Scientist: A glutamate on one of the target's helices meets several side chains of the starting nanobody at once, with a strand and loops close by. The target is a DUF503 domain-containing protein from Proteinivoraceae, possibly a single domain of it.

Target: MKILYIELTIHIFECDNLKRKRNIANSMAAKLKNKFNVSVAQKHDKLLNSFILGLAMVSTEYKLLIKHKEIILNFLEQLEYPIEIVEIHSEII

Starting nanobody: EVQLLESGGGLVQPGGSLRLSCAASGRTLYNYILAWFRQAPGKERELVSEIIHSRRINYADSVKGRFTISRDNSKNTLYLQMNSLKPEDTAVYYCNAKWRLTSGGPEYWGQGTLVTVSS

Computed backbone of the complex, before any changes:
């Protein structure tokens, strides 16, 4: 069994309240879960405009995880949030 | 779908200045590598400048100190300020946007704008 992990550090442009940050993070997580068979977790800090999104996918086939990583990251292009993905970390364990 | 439209090219004397614009439509380009390329007659297309992300900017050695790349997110527009122009800068200039998160992601090109530097 292999596990794909993707971690995104996300900054939101012109975000000055935690409710808007949380609404964007929840919306992104929901769209990812709806499109892909992934587990999604969020990590919030006290900053008003930043959060971390973690995604995990399990498969018996390493090649499928590599393919899905690209598909997932390209799906983010279709989302119209005012965000910058300032850091991406991924690993297949 | 992203569409890119360049403008601002033209004829200018050596030592002159031009400002190129690239208007994007379809969606915002927050997570794209934004770049200017140029192609002189009979030569391969070459990178002039790029904004990778979070204001990481690269310039070709031949234009450093003379050209400045910038973006305006509110207008969804990429710019290239070209100062101290030389005849060797004569080329068709192309706007490029490439999805930053993958090597195989979407890439878009404009149709180009001609810059001629001649006395």
């Amino acid at each position: 069994m292999k596990i794909l992990y993707i971690e995104l550090t996300i900054h939101i442009f012109e975000c000055d309240n935690l409710k808007r940050k949380r609404n964007i993070a929840n919306s992104m997580a929901a769209k990812l879960k709806n499109k892909f068979n992934v587990s999604v977790a969020q990590k919030h800090d006290k900053l008003l405009n930043s959060f971390i999104l973690g995604l995990a996918m399990v498969s018996t086939e390493y090649k499928l995880l590599i393919k899905h990583k690209e598909i997932i990251l390209n799906f983010l292009e279709q989302l119209e949030y005012p965000i910058e993905i300032v850091e991406i970390h991924s690993e297949i364990i | 779908e992203v569409q890119l439209l360049e403008s601002g090219g033209g004829l200018v004397q050596p030592g002159g200045s031009l400002r190129l614009s690239c208007a994007a439509s379809g969606r915002t380009l927050y997570n794209y590598i934004l770049a200017w390329f140029r192609q002189a007659p009979g030569k391969e297309r070459e990178l002039v400048s790029e904004i990778i992300h979070s204001r990481r900017i690269n310039y070709a050695d031949s234009v450093k100190g003379r050209f400045t790349i910038s973006r305006d997110n509110s207008k969804n527009t990429l710019y290239l300020q070209m100062n101290s122009l030389k005849p060797e800068d004569t080329a068709v200039y192309y706007c490029n946007a490439k999805w930053r998160l993958t090597s195989g992601g979407p890439e878009y090109w404009g149709q180009g704008t001609l810059v001629t530097v001649s006395s």

Colleague: That glutamate is the target's E77. Numbering runs sequentially along each chain, with no antibody scheme, and every mutation is in the nanobody. The structures are computed, and each effect reflects a model's assessment of the interface rather than a measurement.

Scientist: The first step is L101P with T102M, in CDR3. L101 rests against target L73 and I85, while T102 touches E70, L73 and N74 and hydrogen-bonds to N74. What happens?

Colleague: The pair is predicted to diminish binding, and the model cannot place the variant reliably. Proline restricts the backbone and methionine lacks threonine's hydroxyl, so either could be responsible. The start remains the running best.

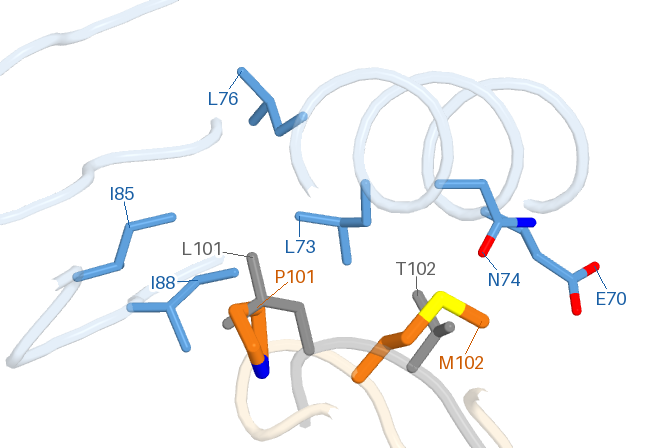
L101P and T102M near target L73, N74 and I85, with old side chains gray, new ones orange and target residues blue. In every panel, a dashed line is a polar contact in that particular model; a bond that most other predictions lack is treated as absent in the text.

Scientist: What about R55L, W99R and L101F? R55, in CDR2, has no steady contact. W99 lies against target L76 and E77 and hydrogen-bonds to the L73 backbone, and L101 touches L73 and I85.

Colleague: Predicted affinity increases greatly, making this the running best. The pose shifts. L55 meets target V86, R99 lies along E77, and F101 covers L73, E77, I85 and I88. The backbone of nanobody residues 100 to 102 now hydrogen-bonds to E77, which R27 lets go, and H53 settles against target E84. Better coverage of nonpolar surface probably helps, though the mutations share the credit.

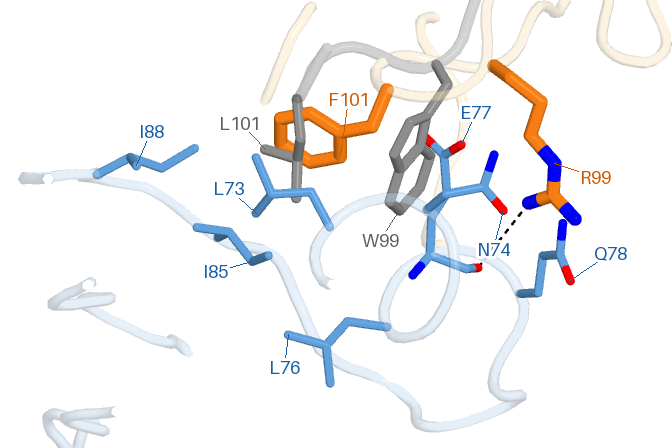
L101F and W99R near target L73, E77, I85 and I88.

Scientist: From there, Y32L, L55R and F101L? Y32, in CDR1, has no lasting contact in this pose, L55 touches target V86, and F101 spans the patch around L73 and I88.

Colleague: This variant is predicted to bind far more weakly, with no dependable pose. Reverting positions 55 and 101 plausibly gives up their nonpolar coverage, although Y32L may contribute too.

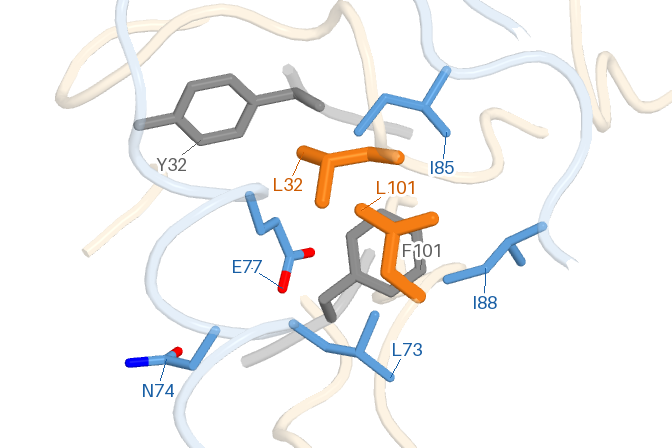
F101L and Y32L, with target L73, E77, I85 and I88.

Scientist: Next come Y30G and S103D. Y30 nestles against target F13 and P82, and S103 only grazes E70.

Colleague: The predicted effect is strongly negative, and the placement is uncertain. Glycine removes the ring from that loop surface, while aspartate may be repelled by target E70.

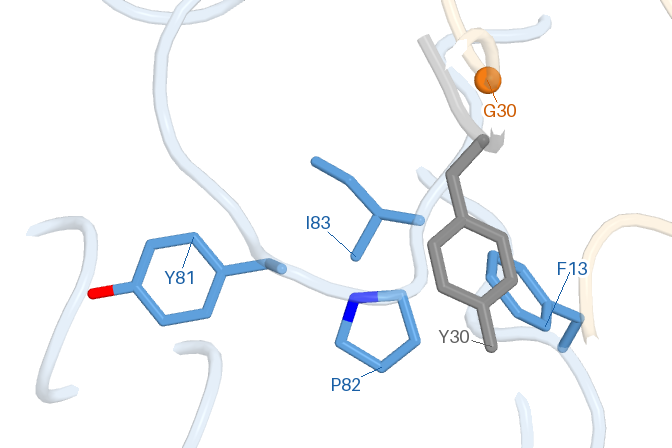
Y30G beside target F13, Y81 and P82.

Scientist: And Y32F with S103P? Y32 has no steady partner, and S103 just brushes target E70.

Colleague: These are predicted to boost binding, and both enter the running best. F32 still has no steady contact, and P103 skims target N74. Elsewhere, N31 gains a hydrogen bond to target E80, and the F101 backbone gains one to N74. Proline may steady CDR3, but the mutated residues' own contacts don't explain the gain.

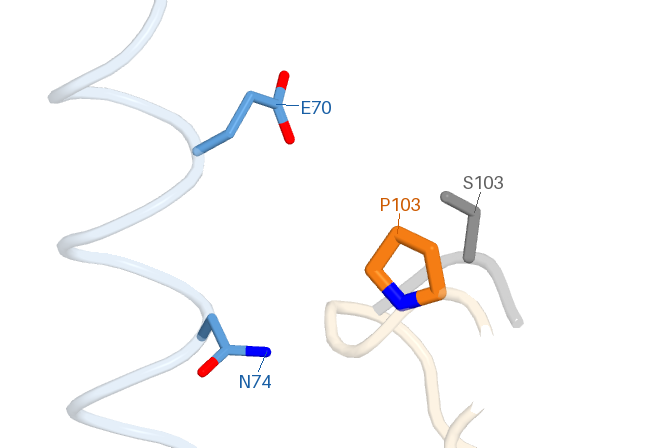
S103P near target E70 and N74.

Scientist: How do S54V and R100F fare? S54 hydrogen-bonds to target E84 through both side chain and backbone. R100 bonds to the backbone of target I85 and, through its own backbone, to E77.

Colleague: Predicted affinity decreases sharply, and no trustworthy pose emerges. Neither new side chain can donate a hydrogen bond, which may cost the links to E84 and I85.

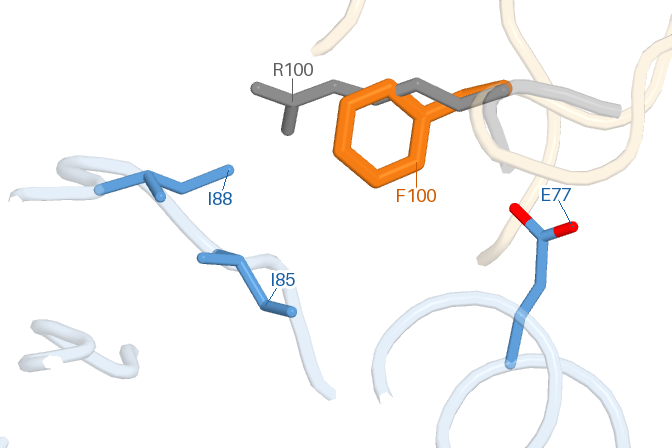
R100F overlaid on the earlier pose, near target E77, I85 and I88.

Scientist: Consider H53N, L55P and R100M. H53 leans on target E84 and V86, L55 on V86, and R100 bonds to E77 and I85.

Colleague: They are predicted to diminish binding severely, leaving the arrangement unresolved. Shorter side chains may cover V86 less well, proline could distort CDR2, and methionine lacks arginine's hydrogen-bond donors.

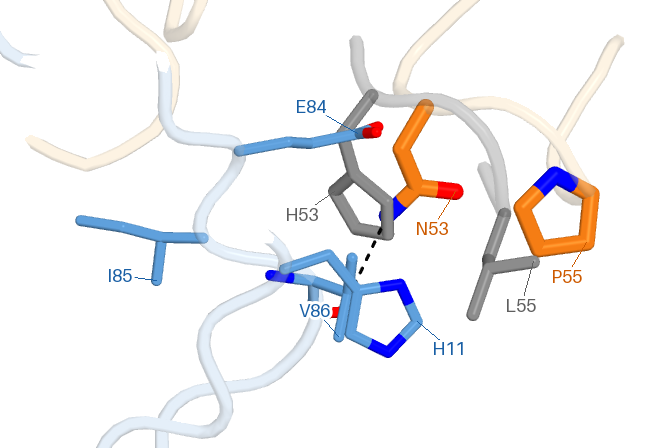
H53N and L55P near target E84 and V86.

Scientist: What of N31H, R99I and F101E? N31 hydrogen-bonds to target E80 and the Y81 backbone. R99 lies along E77 and forms a salt bridge with E80, while F101 contacts L73, E77 and I88.

Colleague: The variant is predicted to bind much more weakly, and the model finds no convincing fit. Losing a positive charge and adding a negative one probably suits this acidic surface poorly. Histidine may also miss N31's partners.

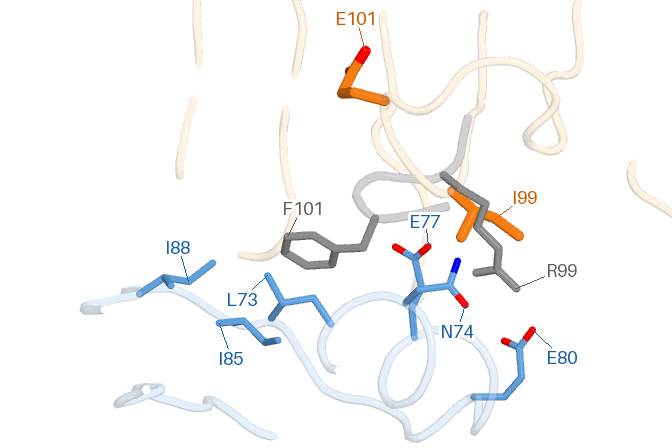
F101E and R99I overlaid on the earlier pose, near target L73, E77, E80 and I88.

Scientist: Then Y30W, S54D and P103R? Y30 sits against target F13 and P82, S54 bonds to E84, and P103 is at the fringe of N74.

Colleague: The predicted effect is heavily negative, without a reliable pose. Aspartate would face the like charge of E84, tryptophan may crowd the target's loops, and arginine gives up proline's rigidity.

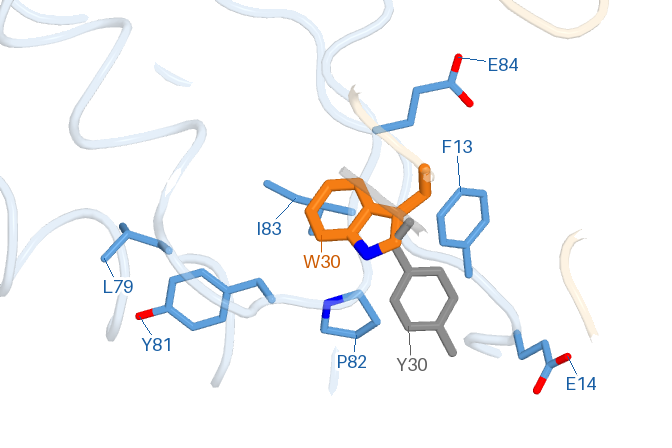
Y30W near target F13, Y81 and P82.

Scientist: Suppose we take Y30F, L55V and F101E. Their present partners are target F13 and P82, V86, and the L73 and I88 patch, respectively.

Colleague: Predicted affinity decreases steeply, and the docking is unclear. A carboxylate between nonpolar residues and E77 is the likeliest culprit, so this says little about the two milder mutations.

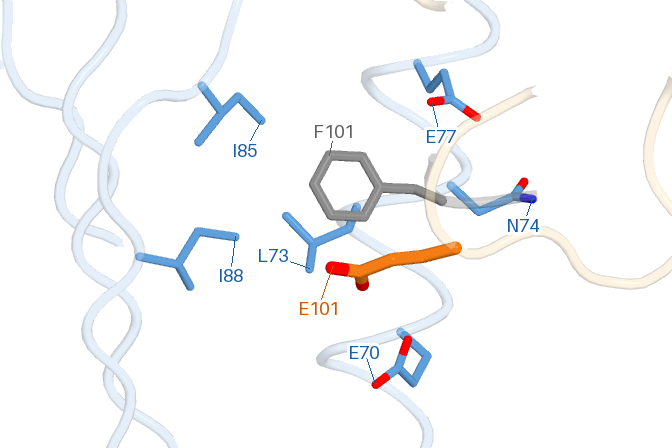
F101E overlaid on the earlier pose, near target L73, E77 and I88.

Scientist: What do H53N, T102L and P106Q do? H53 touches target E84 and V86, T102 hydrogen-bonds to N74 and E77, and P106 has no regular contact.

Colleague: They are predicted to diminish binding greatly. N53 keeps only V86, L102 touches N74 without hydrogen bonds, and Q106 finds no steady partner. R99 gains a bond to the E77 backbone but loses its E80 salt bridge, and N31 loses E80 and Y81. The thinner polar network probably explains the drop.

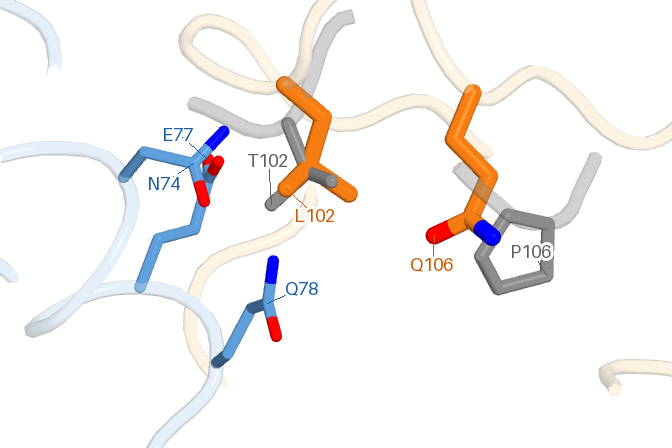
T102L and P106Q, with target N74, E77 and Q78.

Scientist: How about F32I with F101L? F32 has no steady target contact, whereas F101 lies over target L73, E77 and I88.

Colleague: That pair is predicted to bind far more weakly, with its position left in doubt. Leucine may fill the patch less fully, and isoleucine could alter how CDR1 is supported.

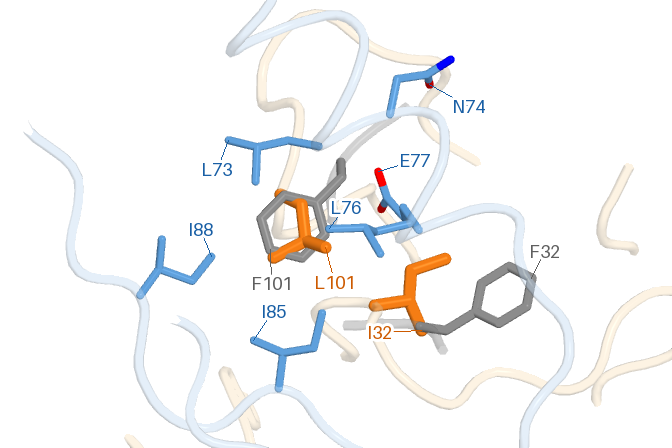
F101L and F32I, with target L73, E77 and I88.

Scientist: And Y30L with L55F? Y30 contacts target F13 and P82, and L55 contacts V86.

Colleague: The predicted effect is strongly negative, and no pose is credible. Both replacements are hydrophobic, so shape may matter: leucine lacks a flat ring, and phenylalanine could be too bulky beside V86.

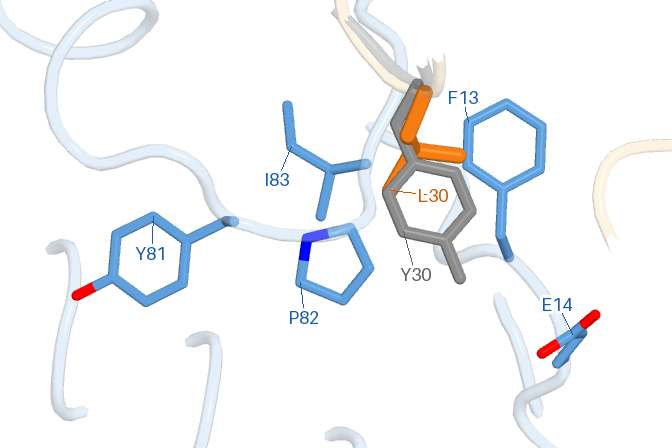
Y30L overlaid on the earlier pose, near target F13 and P82.

Scientist: Now Y30E and R99K. Y30 rests on target F13 and P82, and R99 touches E77 and pairs with E80.

Colleague: Predicted affinity decreases by a wide margin, and the model cannot settle the complex. Glutamate is probably a poor partner for that nonpolar spot. Lysine preserves the charge, but its own effect is hidden here.

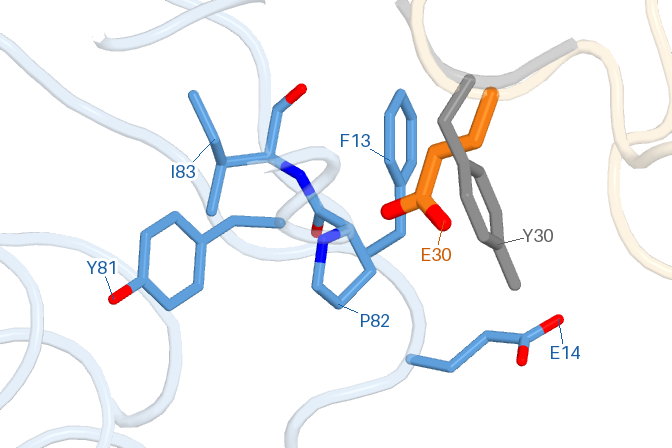
Y30E overlaid on the earlier pose, near target F13, E14 and P82.

Scientist: What follows from R99H, R100W and T102R? R99 pairs with target E80, R100 bonds to E77 and I85, and T102 to N74 and E77.

Colleague: The set is predicted to diminish binding drastically, with no secure placement. Histidine is shorter and mostly neutral, and the other replacements add bulk, so CDR3 may no longer fit around E77.

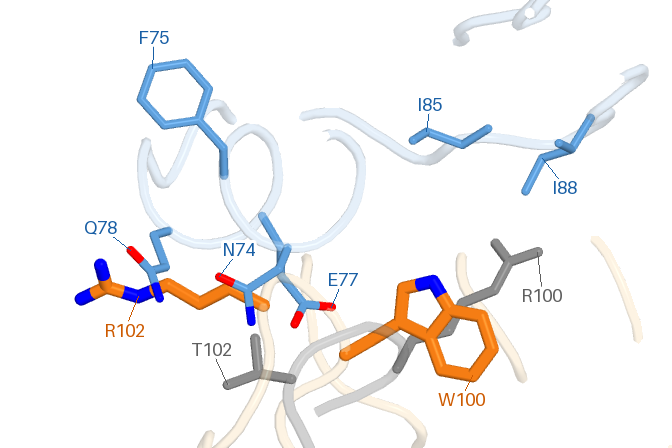
T102R and R100W overlaid on the earlier pose, near target N74, E77 and I85.

Scientist: Take S54D, R100K and P103E. S54 bonds to target E84, R100 to E77 and I85, and P103 lightly touches N74.

Colleague: This design is predicted to bind much more weakly, and its pose is unreliable. The added acids may be repelled by the target's glutamates, and lysine may not reproduce arginine's bond to I85.

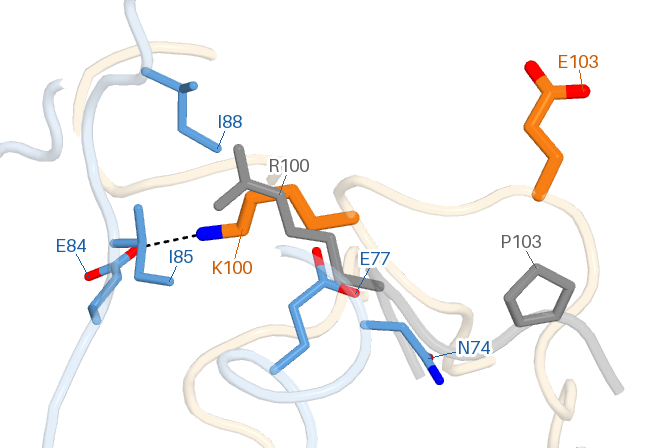
R100K and P103E near target N74, E77 and I85.

Scientist: What about S54Y, F101W and T102R? S54 bonds to target E84, F101 covers L73, E77 and I88, and T102 bonds to N74 and E77.

Colleague: The predicted effect is strongly negative, and the pose moves. Y54 touches target H11 and V86, retaining its backbone bond to E84. W101 lies along I85 to I88, bonding to the I85 backbone, and R102 bonds only to N74. N31 turns toward E77, E84 and I85, and both it and R27 lose E80. The larger side chains seem to pull CDR3 off its hold on E77.

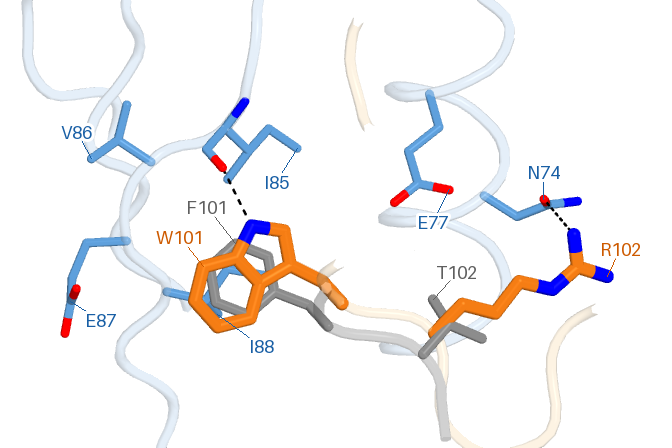
F101W and T102R near target N74, E77, I85 and I88, with the earlier nanobody overlaid on the new pose.

Scientist: And H53N with F101L? H53 touches target E84 and V86. F101 covers L73, E77 and I88, with backbone bonds to N74 and E77.

Colleague: Predicted affinity decreases greatly. N53 touches V86 and bonds to its backbone but leaves E84. L101 keeps E77 and I88 but loses L73 and N74. As with H53N, T102L and P106Q, R99 trades E80 for the E77 backbone, and N31 loses E80 and Y81. That repetition suggests H53 helps position the nanobody, though H53N never appears alone.

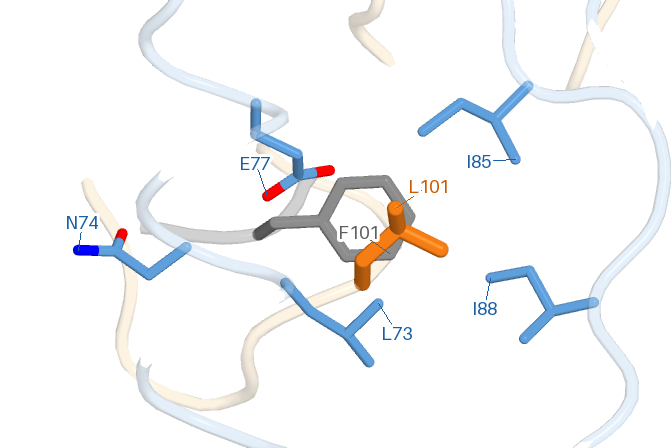
F101L near target L73, N74, E77 and I88.

Scientist: What happens with S54A, L55R and F101K? S54 bonds to target E84, L55 touches V86, and F101 covers the patch around L73 and I88.

Colleague: They are predicted to diminish binding severely, and the model gives no firm pose. Alanine removes a hydroxyl, and the others put charges against nonpolar surface. Positive charge alone appears insufficient, even on this acidic target.

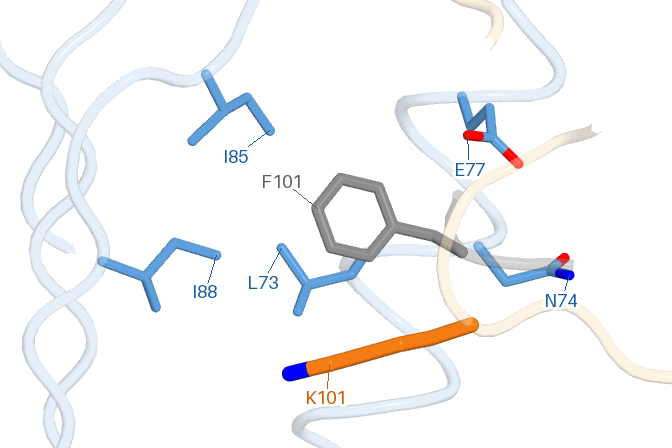
F101K overlaid on the earlier pose, near target L73, E77 and I88.

Scientist: Which design is best overall?

Colleague: The one carrying Y32F, R55L, W99R, L101F and S103P. It is predicted to bind far more tightly than the start, with moderate confidence in its interface.

Final nanobody: EVQLLESGGGLVQPGGSLRLSCAASGRTLYNFILAWFRQAPGKERELVSEIIHSLRINYADSVKGRFTISRDNSKNTLYLQMNSLKPEDTAVYYCNAKRRFTPGGPEYWGQGTLVTVSS

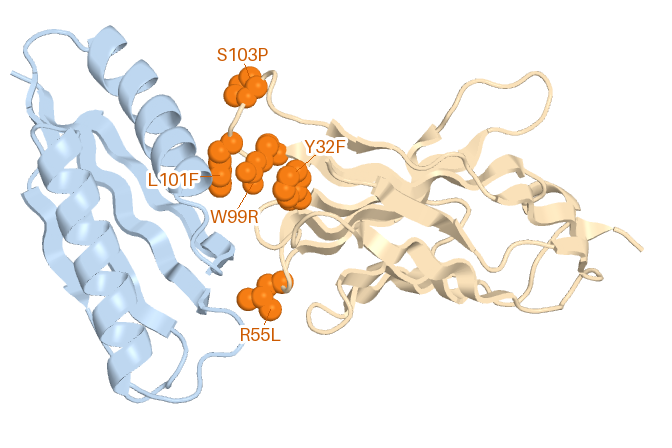
The final complex, with the target pale blue, the nanobody pale orange and side chains that differ from the start as orange spheres.

Scientist: So what does this target want from a binder?

Colleague: The predictions favor nonpolar contacts surrounded by well-placed hydrogen bonds. In CDR3, that means phenylalanine at 101 over target L73 and I88, with a loop backbone that bonds to E77 and N74. Arginine at 99 pairs with E80, arginine at 100 reaches the I85 backbone, and threonine at 102 offers a small hydroxyl to N74 and E77.

In CDR2, they favor H53 and L55 against target V86, and S54 bonding to E84. In CDR1, Y30 covers target F13 and P82, while R27 and N31 engage E80. F32 and P103 may help indirectly.

They disfavor acids near the target's glutamates, charges on its nonpolar patches, and extra bulk or lost hydrogen-bond donors at 54 and 102. Since the mutations always come in groups, each preference for a single position remains an inference.